Student: Which surface of the target does this antibody cover?

Tutor: A largely helical patch and its neighboring loops on the molybdopterin synthase sulfur carrier subunit from Acidobacteriota. The binder is an antibody Fv.

Student: Here is the target sequence: MRVQVLFFGVLRDLVGRASETLELDEDATVADVLEHYQSRIPKIREMLPSLALSVNQHYSGPGAVLGNGDEVALLPPVSGGACR

And here is the starting design: VH: DVQLQESGPSLVKPSQTLSLTCSVTGDSVTSIPWSWIRKFPGNRLEYMGYVDLDGDTYYNPSLKSRISITRDTSKNQYYLDLNSVTTEDTATYYCANFNLDYWGQGTLVTVSA VL: DIVLTQSPATLSVTPGNSVSLSCRASQSLVWLVHWYQQKSHESPRLLIKYADIRASGIPSRFRGRGRGTRFRLSINSVETEDFGMYFCQQPVTLNVTFGGGTKLEIK

Co-folded model of the target and the binder:
């Protein structure tokens, strides 16, 4: 299945894009998305404690099961210059 | 199906370099970071470091002056070198992926005169 | 370094009874703890990731919980195959660290 991953704030800079499509196995979870990006960019691991997760604009935990076409947002904490 | 297998000597003399090889099958050594971990007698686990997708490394600060992790992309292998070993380096050494959900079988290395 | 303190060091249990293993962190990990099982002469096996998500193929009798600095692994109705070492692990820093382990043994 395919999901759309959205990156905000410092994550957008680290990944180098605002979004991308990620292909996952059936019954994959938000945790599988996190594991993909921290393997690609190890420093993301250190950001995980402050990261908010959403699926289709609803806050979620790492155990949320994903479906085809879902939108997963990785939301770092807002600082004094946050984007809208 | 990802598999990792450690190889190297089981006995190393003090002051020598401990050198181990991890052979990776079912994935590329360039696809993710790959790790070394060791387990001491008494069941203490210690993360040693990794080599990442670009060949850049991270090392446990306690080992930083003695450790080297390298890779050979043509053989799909990565390596551990630990310099100036002592009996305190006697441990079972494991290779593993970055997320630590795939581990090799482990190889016991004894450091003894 | 983030220190993980596991208790008890050894836990003796009769098969069929339930147990709970403790892991305490030196700083908040939010939900970022993994649990591993290691039986004699085997490599570590991932059981629980992110405090409460069972890894693939892990029986439902294994359950994780906790947040912040206090985490627990529960095993309902312990089976004879469950005896061995259990380690918690923090995946927050690049220098990941493990707890000292709990040995689960037959009473």
């Amino acid at each position: 299945m395919r999901v759309q991953v959205l990156f905000f704030g410092v994550l957008r800079d680290l990944v180098g894009r605002a979004s991308e499509t990620l292909e996952l196995d059936e019954d994959a979870t938000v945790a599988d998305v996190l594991e993909h990006y921290q393997s690609r960019i190890p420093k993301i691991r250190e950001m995980l404690p402050s990261l908010a997760l959403s699926v289709n604009q609803h806050y979620s935990g790492p155990g949320a099961v994903l479906g085809n076409g879902d939108e997963v947002a990785l939301l770092p904490p807002v600082s004094g210059g946050a984007c809208r | 199906d990802v598999q990792l297998q450690e190889s190297g000597p089981s006995l190393v003399k003090p002051s020598q370099t401990l050198s181990l090889t991890c052979s990776v099958t079912g994935d590329s050594v360039t696809s993710i970071p790959w790790s070394w971990i060791r387990k001491f007698p008494g069941n203490r686990l210690e993360y040693m470091g990794y080599v990442d997708l670009d060949g850049d490394t991270y090392y446990n600060p306690s080992l930083k002056s003695r450790i080297s992790i390298t890779r050979d992309t043509s053989k799909n292998q990565y390596y551990l070198d630990l310099n100036s070993v002592t009996t305190e380096d006697t441990a079972t050494y494991y290779c593993a992926n970055f997320n630590l959900d795939y581990w090799g079988q482990g190889t016991l290395v004894t450091v003894s005169a | 370094d983030i220190v993980l303190t596991q208790s008890p060091a050894t836990l003796s249990v009769t098969p069929g009874n339930s147990v709970s293993l403790s892991c305490r962190a030196s700083q908040s990990l939010v939900w970022l703890v993994h649990w591993y099982q290691q039986k004699s002469h085997e490599s570590p096996r991932l059981l629980i990731k992110y405090a409460d998500i069972r890894a693939s193929g892990i029986p439902s009798r294994f359950r994780g919980r906790g947040r912040g600095t206090r985490f627990r692994l529960s095993i309902n109705s312990v089976e004879t195959e469950d005896f061995g070492m259990y380690f918690c692990q923090q995946p927050v820093t690049l220098n990941v660290t493990f707890g000292g382990g709990t040995k689960l043994e037959i009473k």

How should I read the trials?

Tutor: Every structure and every effect on binding that we discuss is computed, not measured. Each substitution is compared with the baseline, the best design so far. H: and L: mark the binder's heavy and light chains, and target residues have no prefix. Numbering is sequential along each chain.

Student: L:V30, in CDR-L1, rests against the target's P49. What does L:V30->R do?

Tutor: It is predicted to weaken binding, so valine stays. The antibody adopts a different pose, with the arginine forming a salt bridge to D32. That ion pair may not make up for leaving the original arrangement.

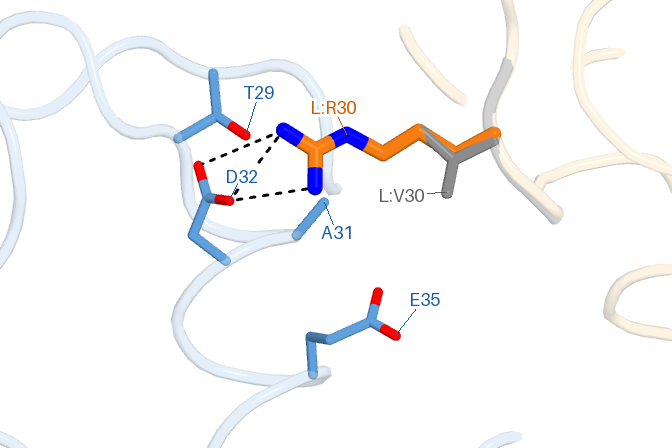
L:V30->R near T29, A31, D32 and E35, with the old binder laid onto the new pose, the old side chain gray, the new one orange and target residues blue. Dashes in these pictures mark polar contacts in a single prediction; a bond that most other predictions lack is treated as absent in the text.

Student: L:Y50, in CDR-L2, touches A31, E35 and P62 and hydrogen-bonds to Q38. How does L:Y50->W fare?

Tutor: The calculation disfavors it. Tryptophan keeps the packing partners and adds L34 and L48, but hydrogen-bonds to E35, while H:N99 picks up Q38. The larger ring probably fits this site less comfortably, despite reaching more of it.

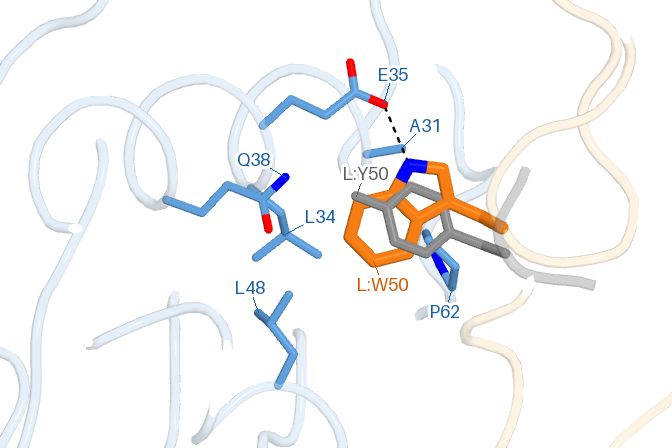
L:Y50->W among A31, L34, E35, Q38, L48 and P62.

Student: In CDR-L3, L:L94 lies against P42 and E46. What about L:L94->F?

Tutor: That variant is expected to be a much weaker binder. Phenylalanine meets the same residues, so the contacts alone don't explain the loss. A rigid, flat ring may suit this surface less well than a branched aliphatic chain.

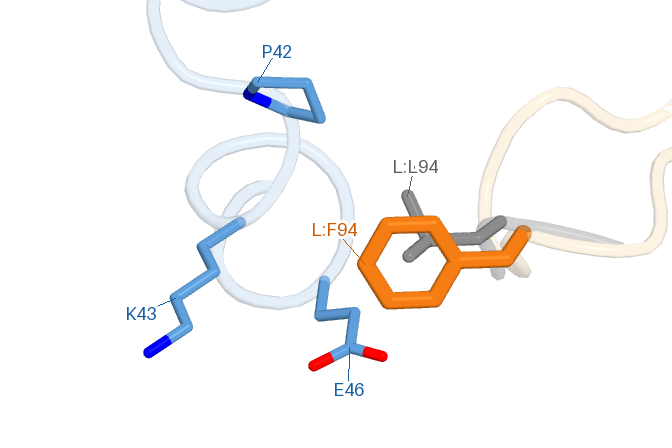
L:L94->F beside P42, K43 and E46.

Student: And L:Y50->A, at the tyrosine that contacts A31, E35, Q38 and P62?

Tutor: It is predicted to weaken binding greatly. The antibody cannot be placed with confidence, so there are no new contacts to describe. Together with the tryptophan result, this suggests that the site needs tyrosine's particular size and hydrogen bonding.

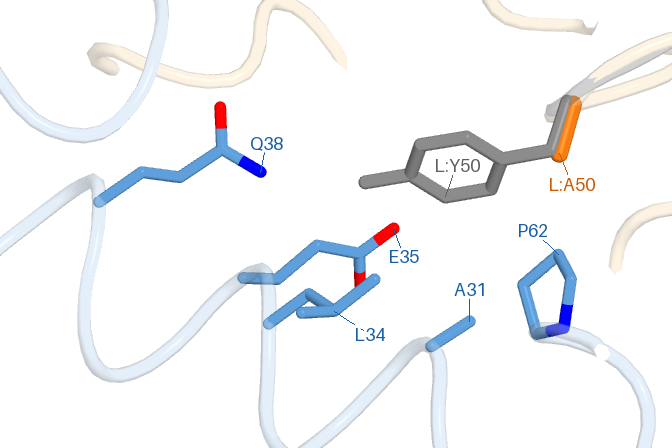
L:Y50->A, laid onto the earlier design's pose, with A31, L34, E35, Q38 and P62.

Student: H:P33, in CDR-H1, sits against S39. What happens with H:P33->N?

Tutor: It is disfavored by the calculation, and the starting design remains the baseline. The new residue's backbone hydrogen-bonds to that of S39, and H:N99 bonds to the backbone of E35. However, H:D101 comes close to E35. Repulsion between those acids, or the loss of proline's nonpolar packing, may outweigh the new bonds.

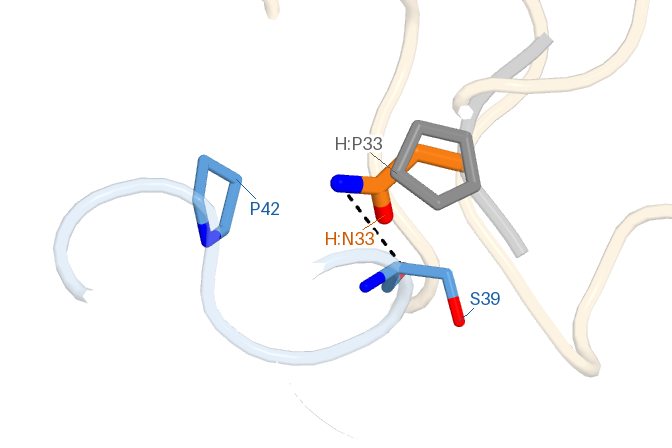
H:P33->N beside S39 and P42.

Student: What does H:P33->V do at that same contact with S39?

Tutor: It is predicted to strengthen binding and joins the baseline. Valine makes the backbone hydrogen bond to S39 while nestling against S39, R40 and P42. H:I32 also reaches R40, and H:N99 trades its bond to S39 for one to the E35 backbone. Replacing proline frees a backbone NH, but asparagine offers that too, so the advantage probably lies in valine's compact, nonpolar packing.

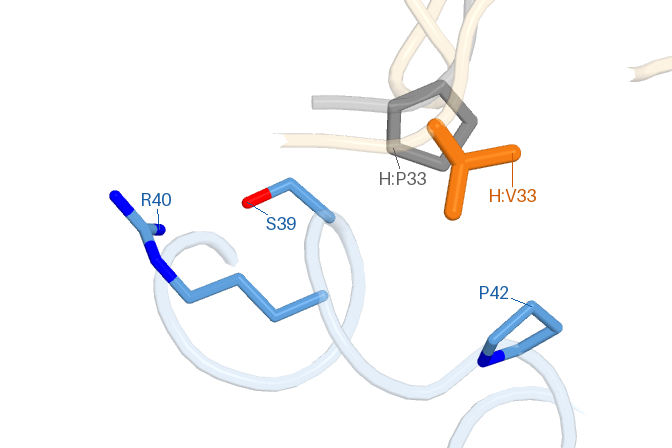
H:P33->V with S39, R40 and P42.

Student: L:T93, in CDR-L3, only grazes R45 and E46. How does L:T93->F turn out?

Tutor: The calculation strongly disfavors it. Phenylalanine finds no consistent contact with the target, and neighboring L:L94 loses touch with E46. Threonine may matter for the shape of the loop, even with so little direct contact.

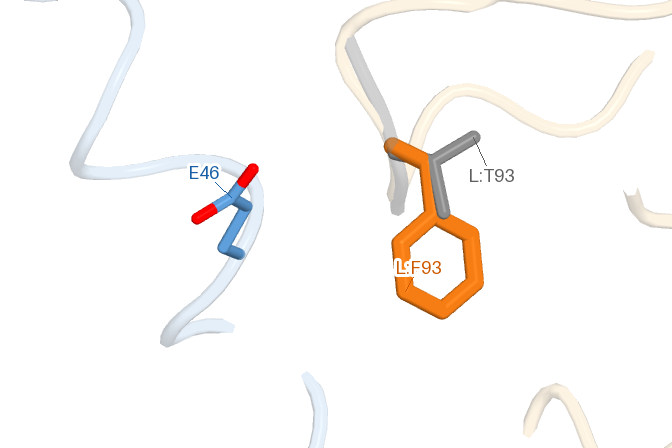
L:T93->F shown with E46.

Student: And L:T93->V, at the same spot on the edge of R45 and E46?

Tutor: This too is expected to be a much weaker binder, so threonine stays. Valine brushes R45 and L:P91 gains contact with it, while L:Y50 loses a hydrogen bond to E35 that it makes in the baseline. Valine has nearly threonine's shape, which points to the missing hydroxyl as the likely cause.

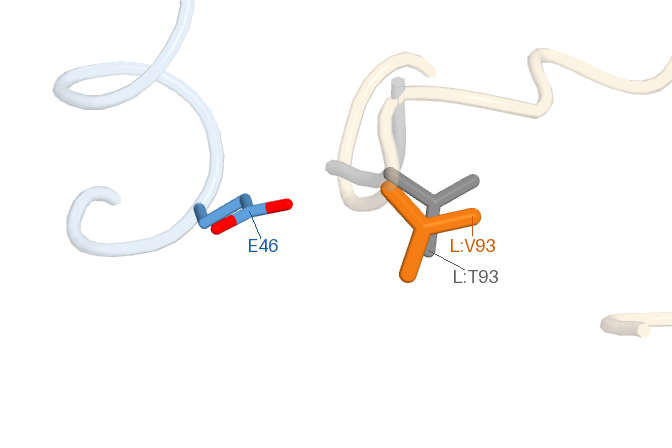
L:T93->V shown with E46.

Student: L:L32, in CDR-L1, leans on L48 and P49. What comes of L:L32->T?

Tutor: Predicted binding is about the same, and the baseline keeps leucine. Threonine holds both contacts, while L:W31 gains L48, L:P91 gains R45 and L:V92 gains E46. These adjustments may offset the smaller nonpolar surface.

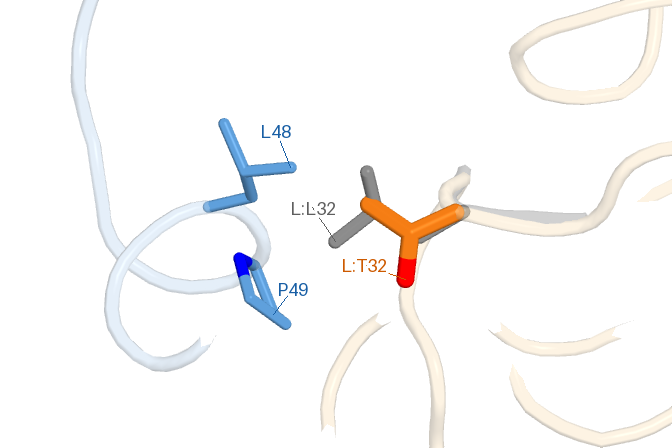
L:L32->T next to L48 and P49.

Student: L:V92, in CDR-L3, touches P49. What is the effect of L:V92->A?

Tutor: It is favored by the calculation and is carried forward alongside H:V33. Alanine only skims R45, E46 and P49, and a backbone hydrogen bond between L:P91 and R45 disappears. The contacts don't account for the gain, though a smaller side chain might relieve crowding.

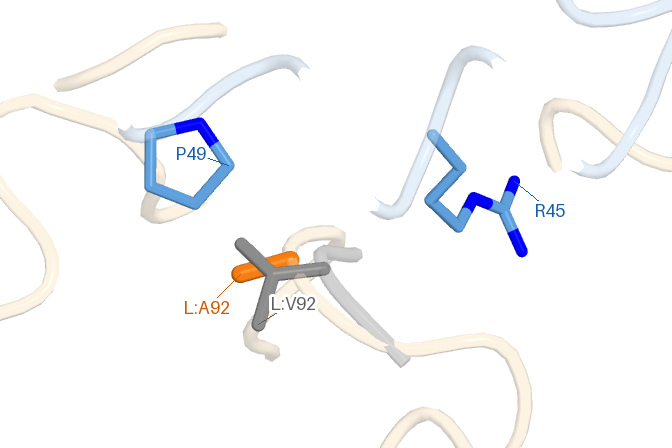
L:V92->A near R45 and P49.

Student: L:I53, in CDR-L2, covers P62 and G63. What about L:I53->V?

Tutor: The calculation finds little difference, so isoleucine is retained. Valine reaches the same loop residues, suggesting that isoleucine's extra carbon contributes little.

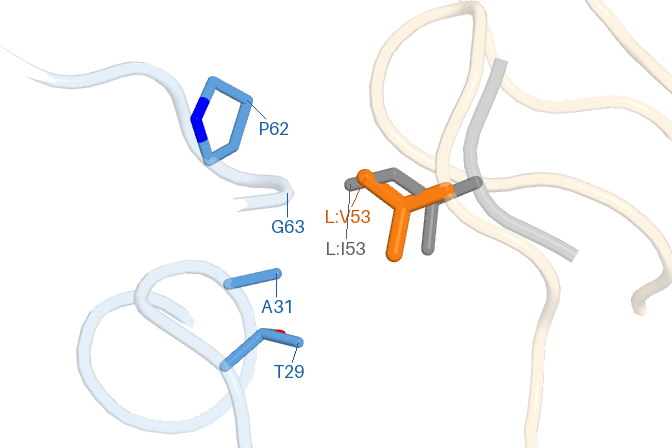
L:I53->V with T29, A31, P62 and G63.

Student: Returning to L:L94 and its contacts with P42 and E46, how does L:L94->W do?

Tutor: It is predicted to weaken binding sharply. Tryptophan keeps E46 but loses P42. On the heavy chain, H:V33 and H:F98 lose their packing against S39, and H:N99 loses its packing against E35. The bulky ring seems to disturb the fit well beyond its own site.

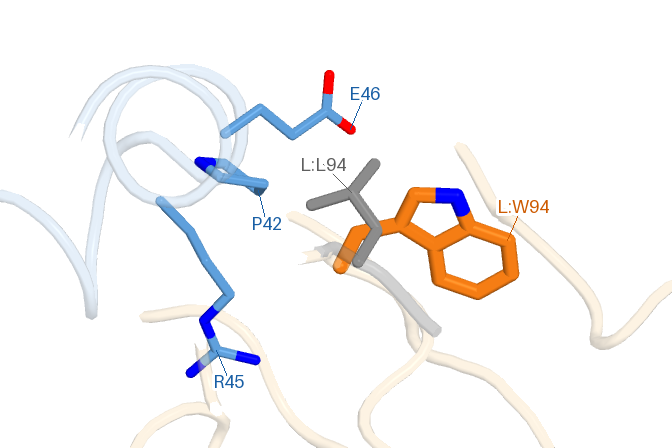
L:L94->W beside P42, R45 and E46.

Student: And if L:L94->F replaces that leucine against P42 and E46 in the present baseline?

Tutor: Again, the variant is expected to be a far weaker binder, and leucine stays. Phenylalanine touches P42, K43 and E46, and L:A92 settles against P49, so lost contacts are no explanation. Both aromatic replacements fare badly, which suggests that leucine's size and shape are what matter.

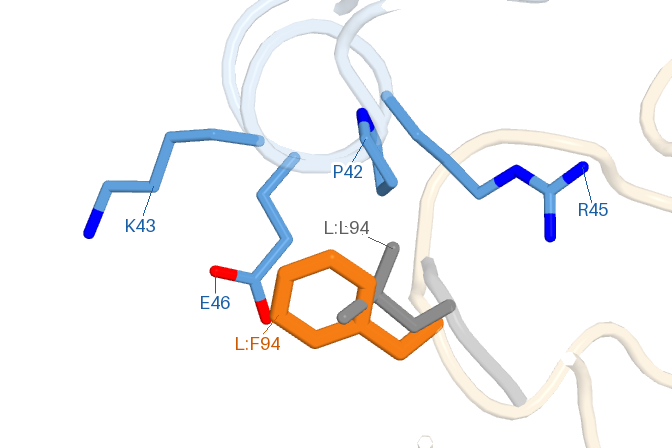
L:L94->F with P42, K43, R45 and E46.

Student: L:V30 still rests on P49. What does L:V30->R do in this baseline?

Tutor: Here it is predicted to strengthen binding, and it is kept. Arginine preserves the P49 contact and hydrogen-bonds to the backbone of L48 and L51. Its long side chain ends in donors well suited to backbone carbonyls. Earlier, this substitution comes with a different pose. H:V33 and L:A92 may now help seat the antibody so that arginine reaches this backbone, though the trials don't separate their roles.

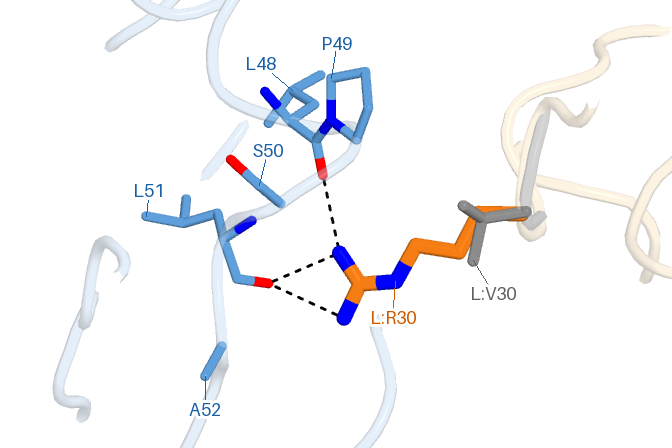
L:V30->R alongside L48, P49, S50, L51 and A52.

Student: With arginine in place, what does L:I53->V do to the contact with P62 and G63?

Tutor: Predicted binding is essentially unchanged, and the baseline stands. Valine now makes only glancing contact with T29, P62 and G63. Close packing at this position appears to matter little.

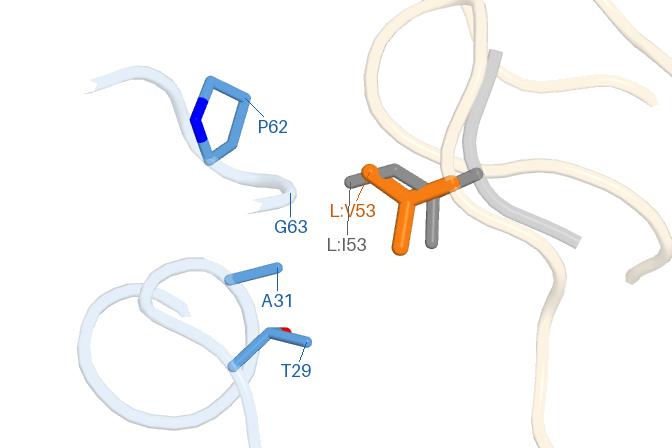
L:I53->V near T29, A31, P62 and G63.

Student: L:T93 now just brushes R45. How does L:T93->S compare?

Tutor: It is about neutral in the calculation, so threonine remains. Serine grazes R45 in the same way, although L:V96 loses its contact there. Serine keeps the hydroxyl that valine and phenylalanine lack, supporting the idea that this group helps organize the loop.

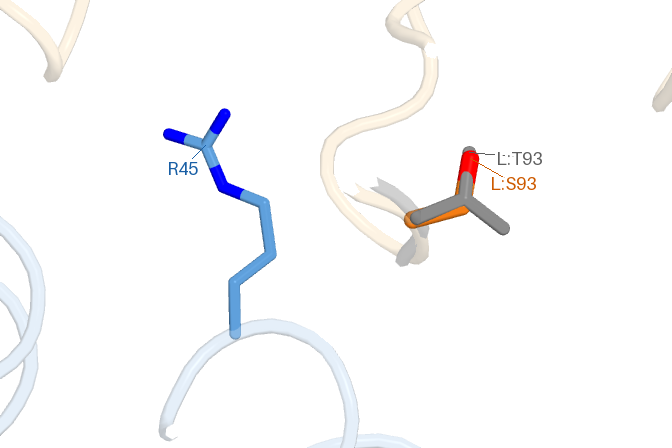
L:T93->S shown with R45.

Student: Which design comes out best overall?

Tutor: The one combining H:P33->V, L:V92->A and L:V30->R. It is expected to be a much stronger binder than the starting design, and its interface is predicted with confidence.

Its sequence is: VH: DVQLQESGPSLVKPSQTLSLTCSVTGDSVTSIVWSWIRKFPGNRLEYMGYVDLDGDTYYNPSLKSRISITRDTSKNQYYLDLNSVTTEDTATYYCANFNLDYWGQGTLVTVSA VL: DIVLTQSPATLSVTPGNSVSLSCRASQSLRWLVHWYQQKSHESPRLLIKYADIRASGIPSRFRGRGRGTRFRLSINSVETEDFGMYFCQQPATLNVTFGGGTKLEIK

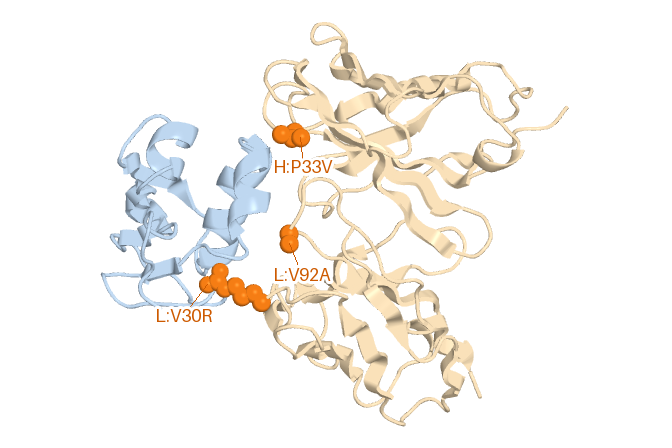
The whole final complex, with the target pale blue, the binder pale orange and the side chains that differ from the start as orange spheres.

Student: So what does this target want from a binder?

Tutor: The predictions favor closely fitted nonpolar side chains, supported by hydrogen bonds to the target's backbone. Around S39, R40 and P42, that means a compact valine at H:33, with H:F98 spanning Q38, S39, P42 and R45. Near E35 and Q38, they favor tyrosine at L:50 for both packing and hydrogen bonding, while neighboring L:K49 pairs with D32 and E35. The roles of H:F98 and L:K49 rest on modelled contacts alone.

By P49, arginine is favored at L:30 in a design where it reaches the L48 and L51 backbone. CDR-L3 does best with a small alanine at L:92, threonine or serine at L:93, and leucine at L:94. There is some latitude for threonine at L:32 and valine at L:53.

The predictions argue against aromatic rings at L:94, removing the hydroxyl at L:93, alanine or tryptophan at L:50, and asparagine at H:33. Added contacts alone are a poor guide, since larger side chains can touch more of this target and still be disfavored.